A minibinder for a bacterial lumazine-binding protein

A tryptophan sits on a strand of our target, a bacterial lumazine-binding protein, in a site that mixes aromatic rings, valines and charged side chains.

Here is the target: MSIEKMPVLVEAVNLYFQALHECDLEKFDQVFHSSCSLFDTDDGKLTVVPIADYRRVIAERVSPMSKGQPRDDALISADFLSADTSVTKVRLRIHDKVFIDHLNWAYVDGSFMIVAKLWHDISTAPA

And here is the starting minibinder: SKELEEFKKALEKIKDQVFEALKNGDMERVKSLEAEAIQRYGSSDEEKEALKQLFHNVVKIWKN

Modelled complex:
Amino acid sequence: MSIEKMPVLVEAVNLYFQALHECDLEKFDQVFHSSCSLFDTDDGKLTVVPIADYRRVIAERVSPMSKGQPRDDALISADFLSADTSVTKVRLRIHDKVFIDHLNWAYVDGSFMIVAKLWHDISTAPA
Amino acid sequence: SKELEEFKKALEKIKDQVFEALKNGDMERVKSLEAEAIQRYGSSDEEKEALKQLFHNVVKIWKN
Repeated sequence: MSIEKMPVLVEAVNLYFQALHECDLEKFDQVFHSSCSLFDTDDGKLTVVPIADYRRVIAERVSPMSKGQPRDDALISADFLSADTSVTKVRLRIHDKVFIDHLNWAYVDGSFMIVAKLWHDISTAPA
Repeated sequence: SKELEEFKKALEKIKDQVFEALKNGDMERVKSLEAEAIQRYGSSDEEKEALKQLFHNVVKIWKN
């Protein structure tokens, strides 16, 4: 099992959390691959968003950090499909919403890059 | 084709307007942009659905 890159993956996950908390485009560009798409499903309807649109959200949205919100995020699990391919489950708060993400990572050109993000807003999930 | 390329360019312009309205918190503007887009470009059921999906996706990702 190819776990030797676990520390590098954990650093990339933290950079992901920083990028979203700060709405920092330099950090965003270091963890998101330009081929990435984002996916969710509500009531059987699929949402597909290209990374360029999400990047515009990050560029234009008021960041949690600027509103004085503390970090509230966690890496729940990580699994390697190979030395260079991983899946992570994470949870994070952005303003008043809590999200659960499955992130698919590819190690390319010396760093882990997100190539797919499946997400869901769990703020309204039943207890 | 030239018609398809012009439609894609119109969609990108509509998307820019929707993001700007969202940045300003103007949901009435978002609703009017959707209605205008469907009236102007939604000549088939497929086009209407694609436009509705575009607006849904942009509004949803804004919150992520």

Every structure we discuss is predicted, and every binding outcome is computed from those models rather than measured.

At the start, the binder's first helix lays Phe19 against target Asp53, Arg56 and Val57. Its third helix brings in Lys60, Ile61 and Trp62, and its terminal Asn64 reaches target Tyr54 and that tryptophan, Trp119. Replacements are always in the binder, and we compare each variant with the reference, the best design so far.

We begin with p.Lys15Leu + p.Phe19Tyr + p.Lys60Arg + p.Lys63Arg, which is predicted to weaken binding greatly. Leucine cannot keep Lys15's salt bridge to target Asp53, but the binder has no reliable placement, so the cause is unclear.

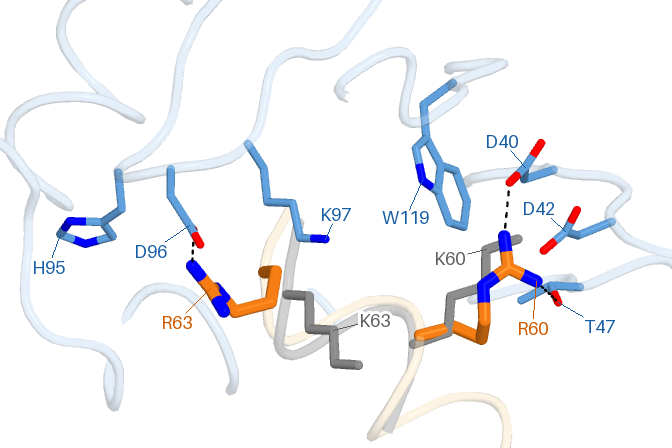
Binder p.Lys60Arg + p.Lys63Arg near target Asp40, Asp42 and Lys97, with old side chains gray, new ones orange and target residues blue. Only one of the repeated predictions is pictured each time, with dashes for its possible hydrogen bonds; the discussion ignores those that don't recur across predictions.

Next, p.Phe19Arg + p.Lys23Gly + p.Ile61Leu is predicted to weaken binding sharply. Phe19 and Ile61 both rested on target Val57. Arginine may suit that nonpolar surface poorly, though the new complex is too uncertain to tell.

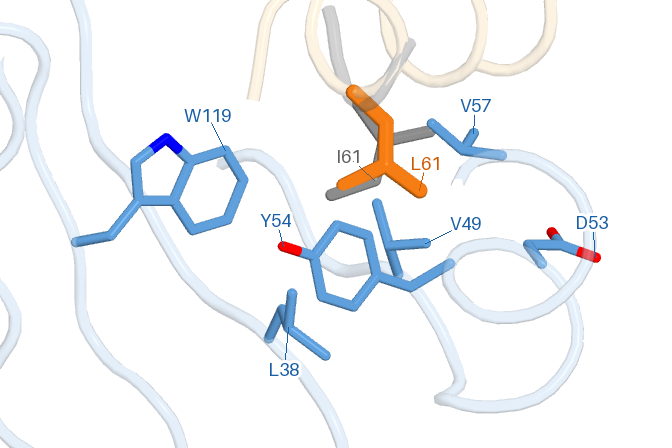
Binder p.Ile61Leu among target Val49, Tyr54, Val57 and Trp119.

With p.Asp16Glu + p.Ala50Leu + p.Trp62Phe + p.Asn64Glu, binding is predicted to weaken. Glu64 gains a salt bridge to target Lys117, but Glu16 loses the one to target Arg56. And where Trp62 covered target Val57, Glu60 and Arg61, the smaller phenylalanine only grazes the valine. The losses may outweigh the gain.

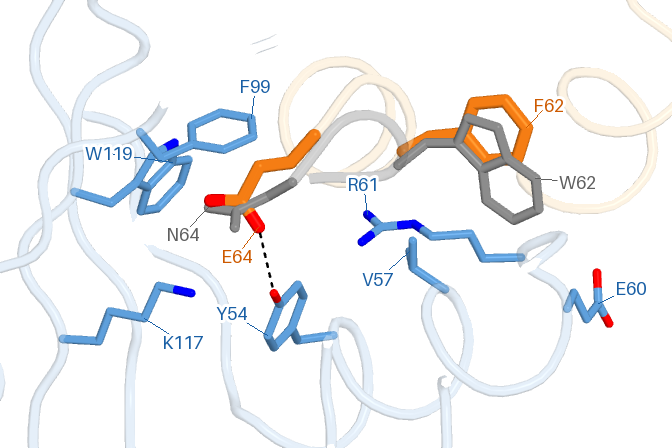
Binder p.Asn64Glu + p.Trp62Phe with target Val57, Arg61 and Lys117.

The pair p.Lys15Arg + p.Lys63Ala is predicted to weaken binding. Alanine still touches target Lys97. Arginine keeps the positive charge yet loses the salt bridge to target Asp53, and Phe19 slips off that aspartate too, suggesting trouble along the binder's first helix.

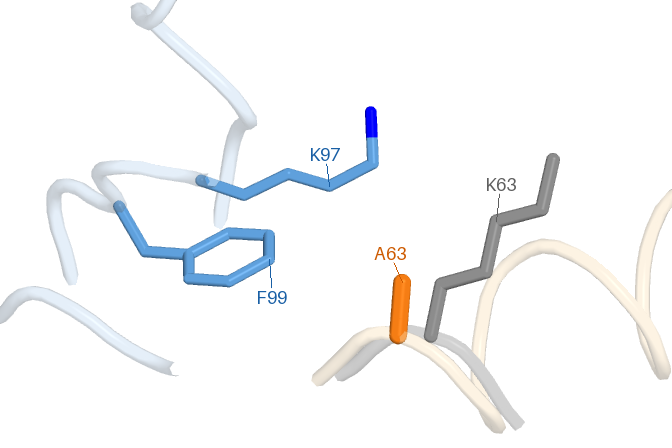
Binder p.Lys63Ala beside target Lys97 and Phe99.

For p.Leu11Gln + p.Asn64His, predicted binding is about unchanged. Position 11 lies outside the interface. Histidine keeps asparagine's hydrogen bonds, adds one to target Asp101 and meets target Leu92 and Phe99, so extra contacts need not bring a benefit.

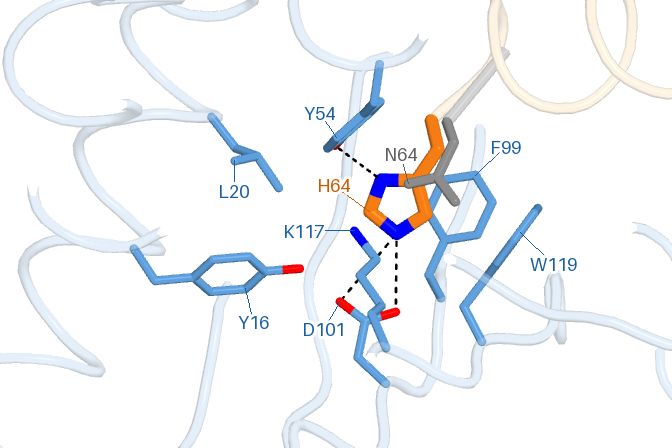
Binder p.Asn64His among target Tyr54, Phe99, Asp101 and Lys117.

Now take p.Lys15Ile + p.Phe19Tyr + p.Lys60Leu, which is predicted to weaken binding severely. It removes the lysines that paired with target Asp53, Asp40 and Asp42 and alters the Phe19 ring. No dependable complex emerges to separate these effects.

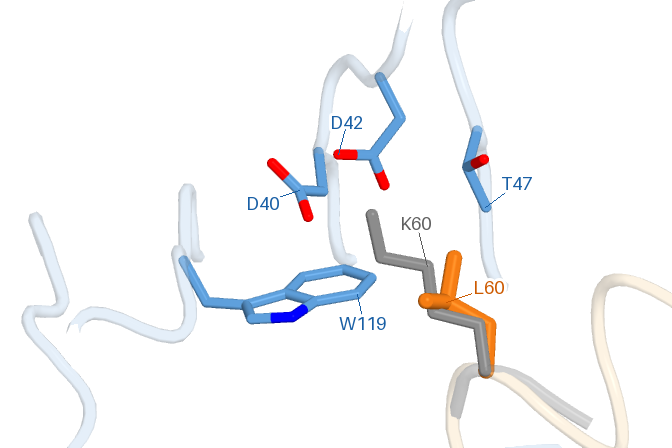
Binder p.Lys60Leu near target Asp40, Asp42 and Trp119.

Combining p.Asn57His + p.Ile61Glu + p.Lys63His is predicted to weaken binding greatly, leaving the binder's position unresolved. Ile61 nestled among target Val49, Tyr54, Val57 and Trp119, where burying a carboxylate would probably be costly.

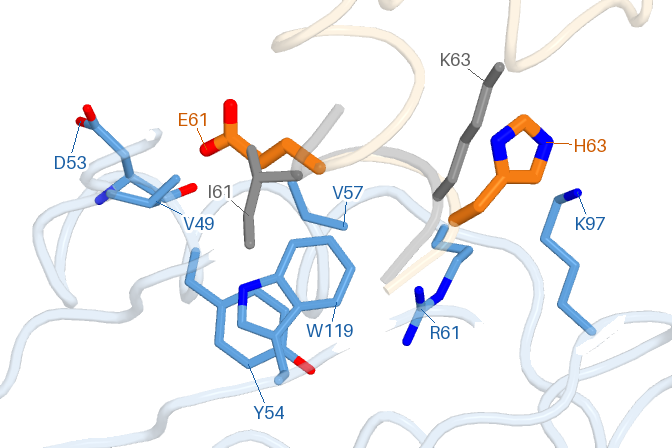
Binder p.Ile61Glu + p.Lys63His with target Val49, Tyr54 and Lys97.

Then p.Glu28Ala + p.Asn57Asp + p.Ile61Val + p.Lys63Gln is predicted to strengthen binding. Asp57 adds a hydrogen bond to target Thr47, which asparagine only leaned against. The smaller Val61 retains target Val49 and Tyr54, Gln63 still meets target Lys97, and Ala28 makes no lasting contact. The hydrogen bond may help, but no replacement is isolated. All four carry forward into the new reference.

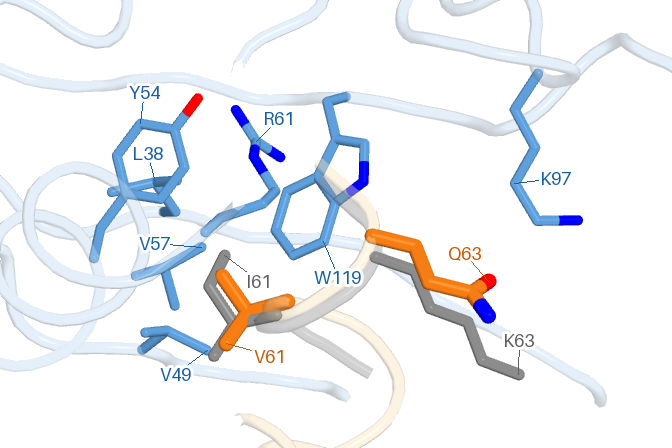
Binder p.Ile61Val + p.Lys63Gln with target Val49, Tyr54 and Lys97.

From there, p.Lys60Tyr + p.Gln63Tyr + p.Asn64Met is predicted to weaken binding sharply. The model is inconclusive, but tyrosine cannot reproduce Lys60's salt bridges, and methionine lacks the amide that bonded to target Tyr54 and Lys117.

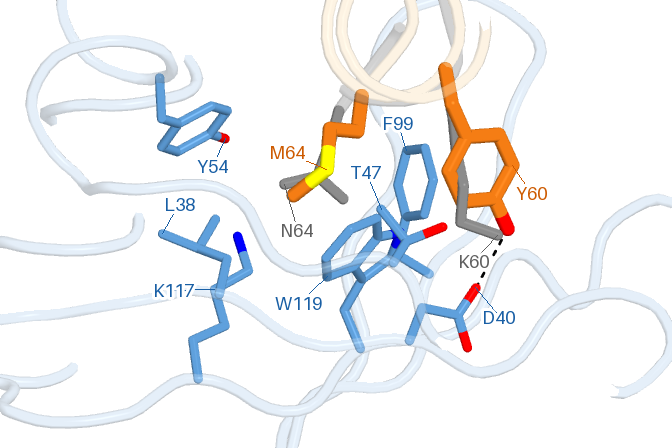
Binder p.Asn64Met + p.Lys60Tyr near target Asp40, Tyr54 and Trp119.

With p.Asp57Asn + p.Gln63Lys + p.Asn64Tyr, binding is predicted to weaken. Tyr64 gains hydrogen bonds to target Tyr16 and Asp101 but loses those to target Tyr54. Asn57 shifts from target Thr47 to the neighboring backbone, and binder Glu49 loses its salt bridge to target Lys45. The cost may be spread along the helix.

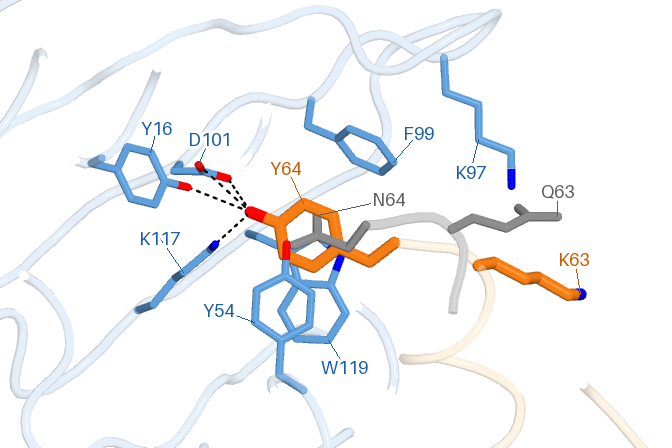
Binder p.Asn64Tyr + p.Gln63Lys with target Tyr16, Tyr54, Lys97 and Asp101.

The variant p.Phe19Gln + p.His56Asn + p.Asp57Tyr + p.Val61Leu is predicted to weaken binding greatly. Leu61 touches more of the target than valine did, but Gln19 loses steady contact and binder Asp16 no longer pairs with target Arg56. The first helix appears to have loosened.

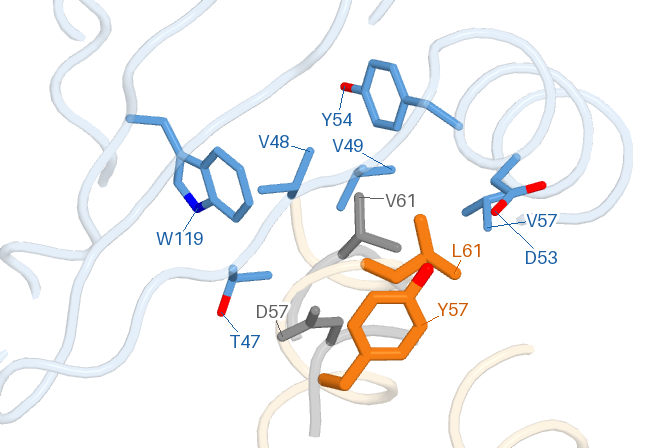
Binder p.Val61Leu + p.Asp57Tyr against target Thr47, Val49 and Tyr54.

Now consider p.Asp57Met + p.Asn64His, which is predicted to strengthen binding. Methionine gives up a hydrogen bond to lie across target Thr47 and Val49, whose methyl groups suit its flexible, nonpolar chain. His64 again reaches target Asp101, Leu92 and Phe99. Since the earlier histidine variant changed little, methionine or the combination may be responsible. Both join the reference.

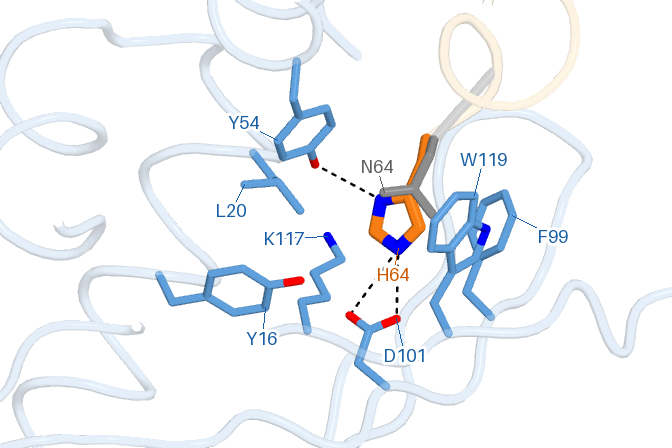
Binder p.Asn64His among target Tyr54, Phe99, Asp101 and Trp119.

Next comes p.Lys13Arg + p.Val30Ile + p.Glu34Lys, predicted to strengthen binding. None of these positions holds a target contact before or after. Phe19 regains its contact with target Asp53, perhaps through subtle helix repositioning, but the contacts explain little. The reference takes on all three.

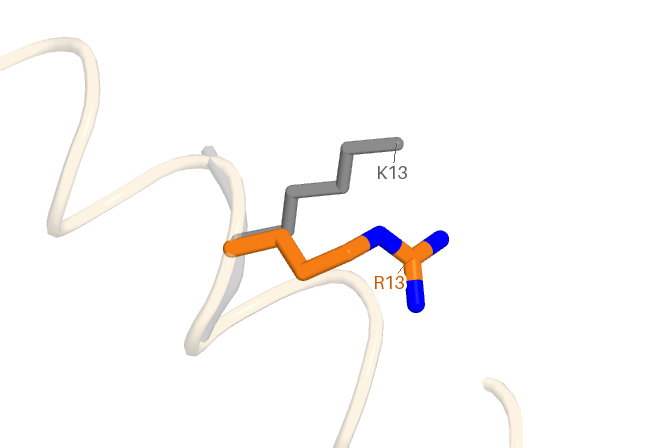
Binder p.Lys13Arg, with no target residue near enough to draw.

After p.Arg40Lys + p.Glu47Gln + p.Val61Ala, predicted binding stays much the same, and we keep the reference. The first two lie outside the interface. Alanine holds target Val49 while losing target Tyr54, so position 61 seems to need little bulk.

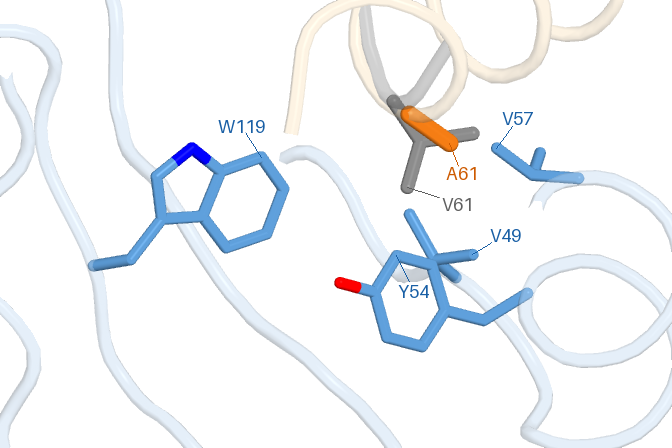
Binder p.Val61Ala beside target Val49 and Tyr54.

Together, p.Phe19His + p.Glu49Gln + p.Met57Ile + p.Trp62Tyr are predicted to weaken binding severely. Both rings on target Val57 change, and the charge that paired with target Lys45 disappears. Either could matter, but we have no trustworthy arrangement to inspect.

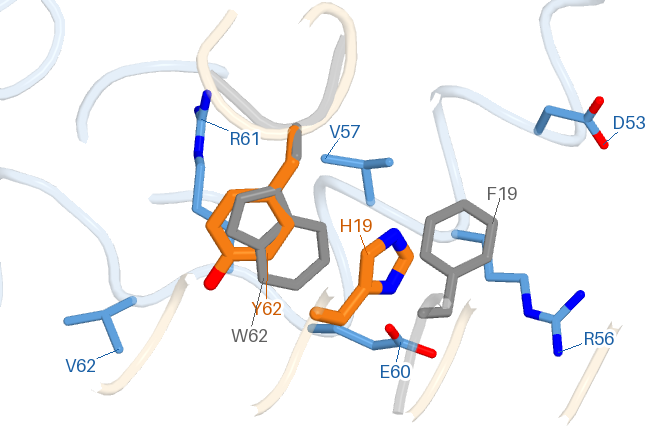
Binder p.Trp62Tyr + p.Phe19His along target Asp53, Arg56, Val57 and Glu60.

The pair p.His56Asn + p.His64Phe is predicted to weaken binding greatly. Asn56 loses histidine's hydrogen bond to target Asp42. Phe64 fits among nonpolar neighbors, but its ring cannot make histidine's hydrogen bonds to target Tyr54, Asp101 and Lys117, possibly leaving those groups covered without partners.

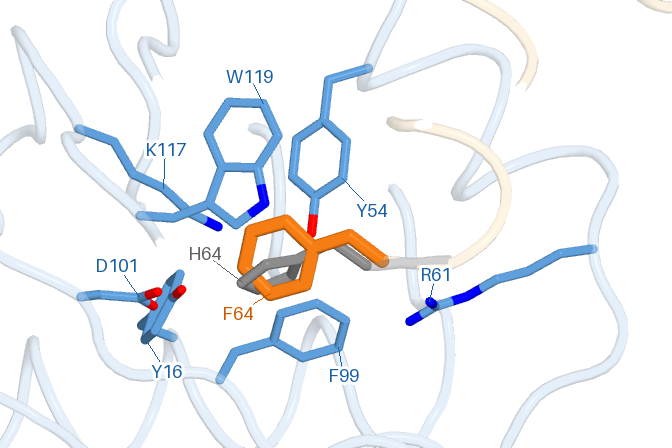
Binder p.His64Phe among target Tyr54, Asp101, Lys117 and Trp119.

With p.Phe19Ile + p.Lys23Leu + p.Lys60His, binding is predicted to weaken sharply. Position 19 loses its ring, and a mostly neutral histidine is probably a poor substitute for lysine beside target Asp40 and Asp42. The new contacts cannot be read reliably.

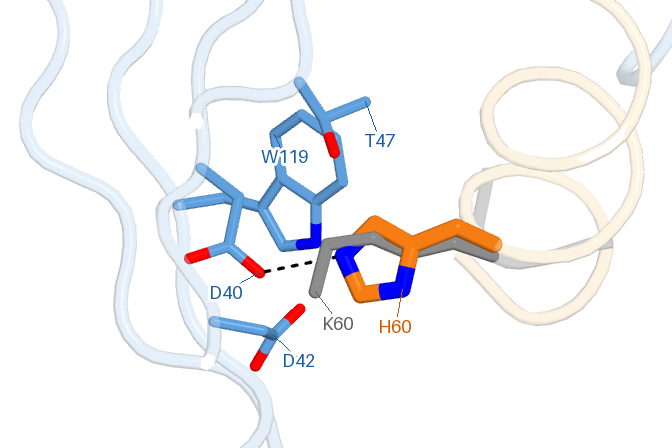
Binder p.Lys60His near target Asp40, Asp42 and Trp119.

Then p.Phe19His + p.Glu20Tyr + p.Gln63Tyr is predicted to weaken binding greatly. Replacing Glu20 removes a like charge near target Glu60, and His19 hydrogen bonds to that glutamate. However, His19 abandons target Asp53 and Val57, and that packing may be worth more.

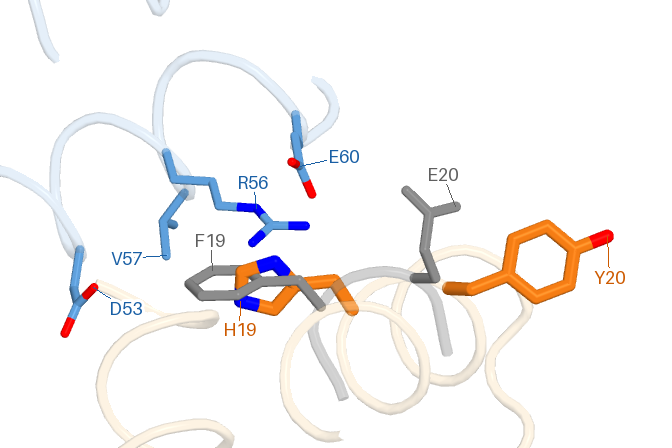
Binder p.Phe19His + p.Glu20Tyr along target Asp53, Arg56, Val57 and Glu60.

For p.Lys60Leu + p.His64Tyr, predicted binding is essentially level, so neither is kept. Leucine stays against target Thr47 and Trp119 but gives up the salt bridges, while Tyr64 additionally reaches target Tyr16, Leu20 and Ile94. The effects may cancel, or those salt bridges may matter less than they seem to.

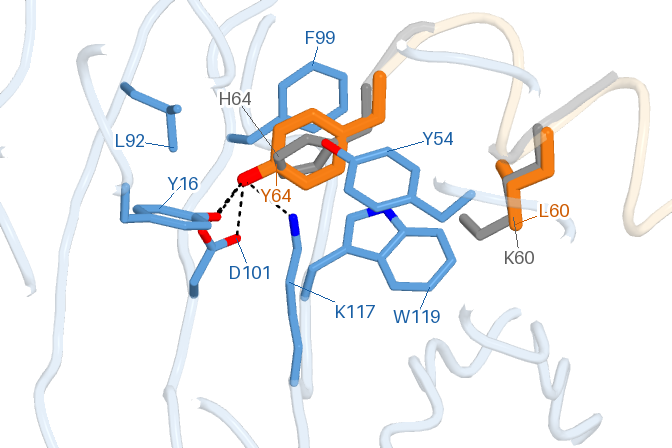
Binder p.His64Tyr + p.Lys60Leu with target Tyr16, Asp101, Lys117 and Trp119.

The best design overall is therefore p.Lys13Arg + p.Glu28Ala + p.Val30Ile + p.Glu34Lys + p.Asn57Met + p.Ile61Val + p.Lys63Gln + p.Asn64His, predicted to bind far more strongly than the start, with a confidently modelled interface.

Its sequence is: SKELEEFKKALERIKDQVFEALKNGDMARIKSLKAEAIQRYGSSDEEKEALKQLFHMVVKVWQH

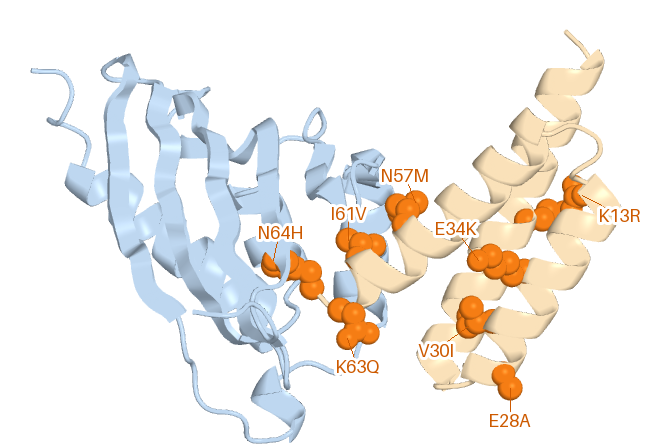
The final complex, with the target pale blue, the binder pale orange and side chains that differ from the start as orange spheres.

So what does this target want? Against its helix, the predictions favor binder Phe19 and Trp62, broad rings that share target Val57, supported by salt bridges from binder Lys15 and Asp16. Along its strands, they favor methionine at binder position 57 and a compact nonpolar residue such as valine at 61. Binder Glu49, His56 and Lys60 supply polar partners, although leucine at 60 is tolerated alongside Tyr64. Beside target Trp119, position 64 is best served by a side chain that both packs and hydrogen bonds, as histidine does.

The predictions argue against replacing Phe19 or Lys15, shrinking Trp62, putting a charge at 61, or making 64 purely nonpolar. Each of those changes came with others, so these cautions remain inferences.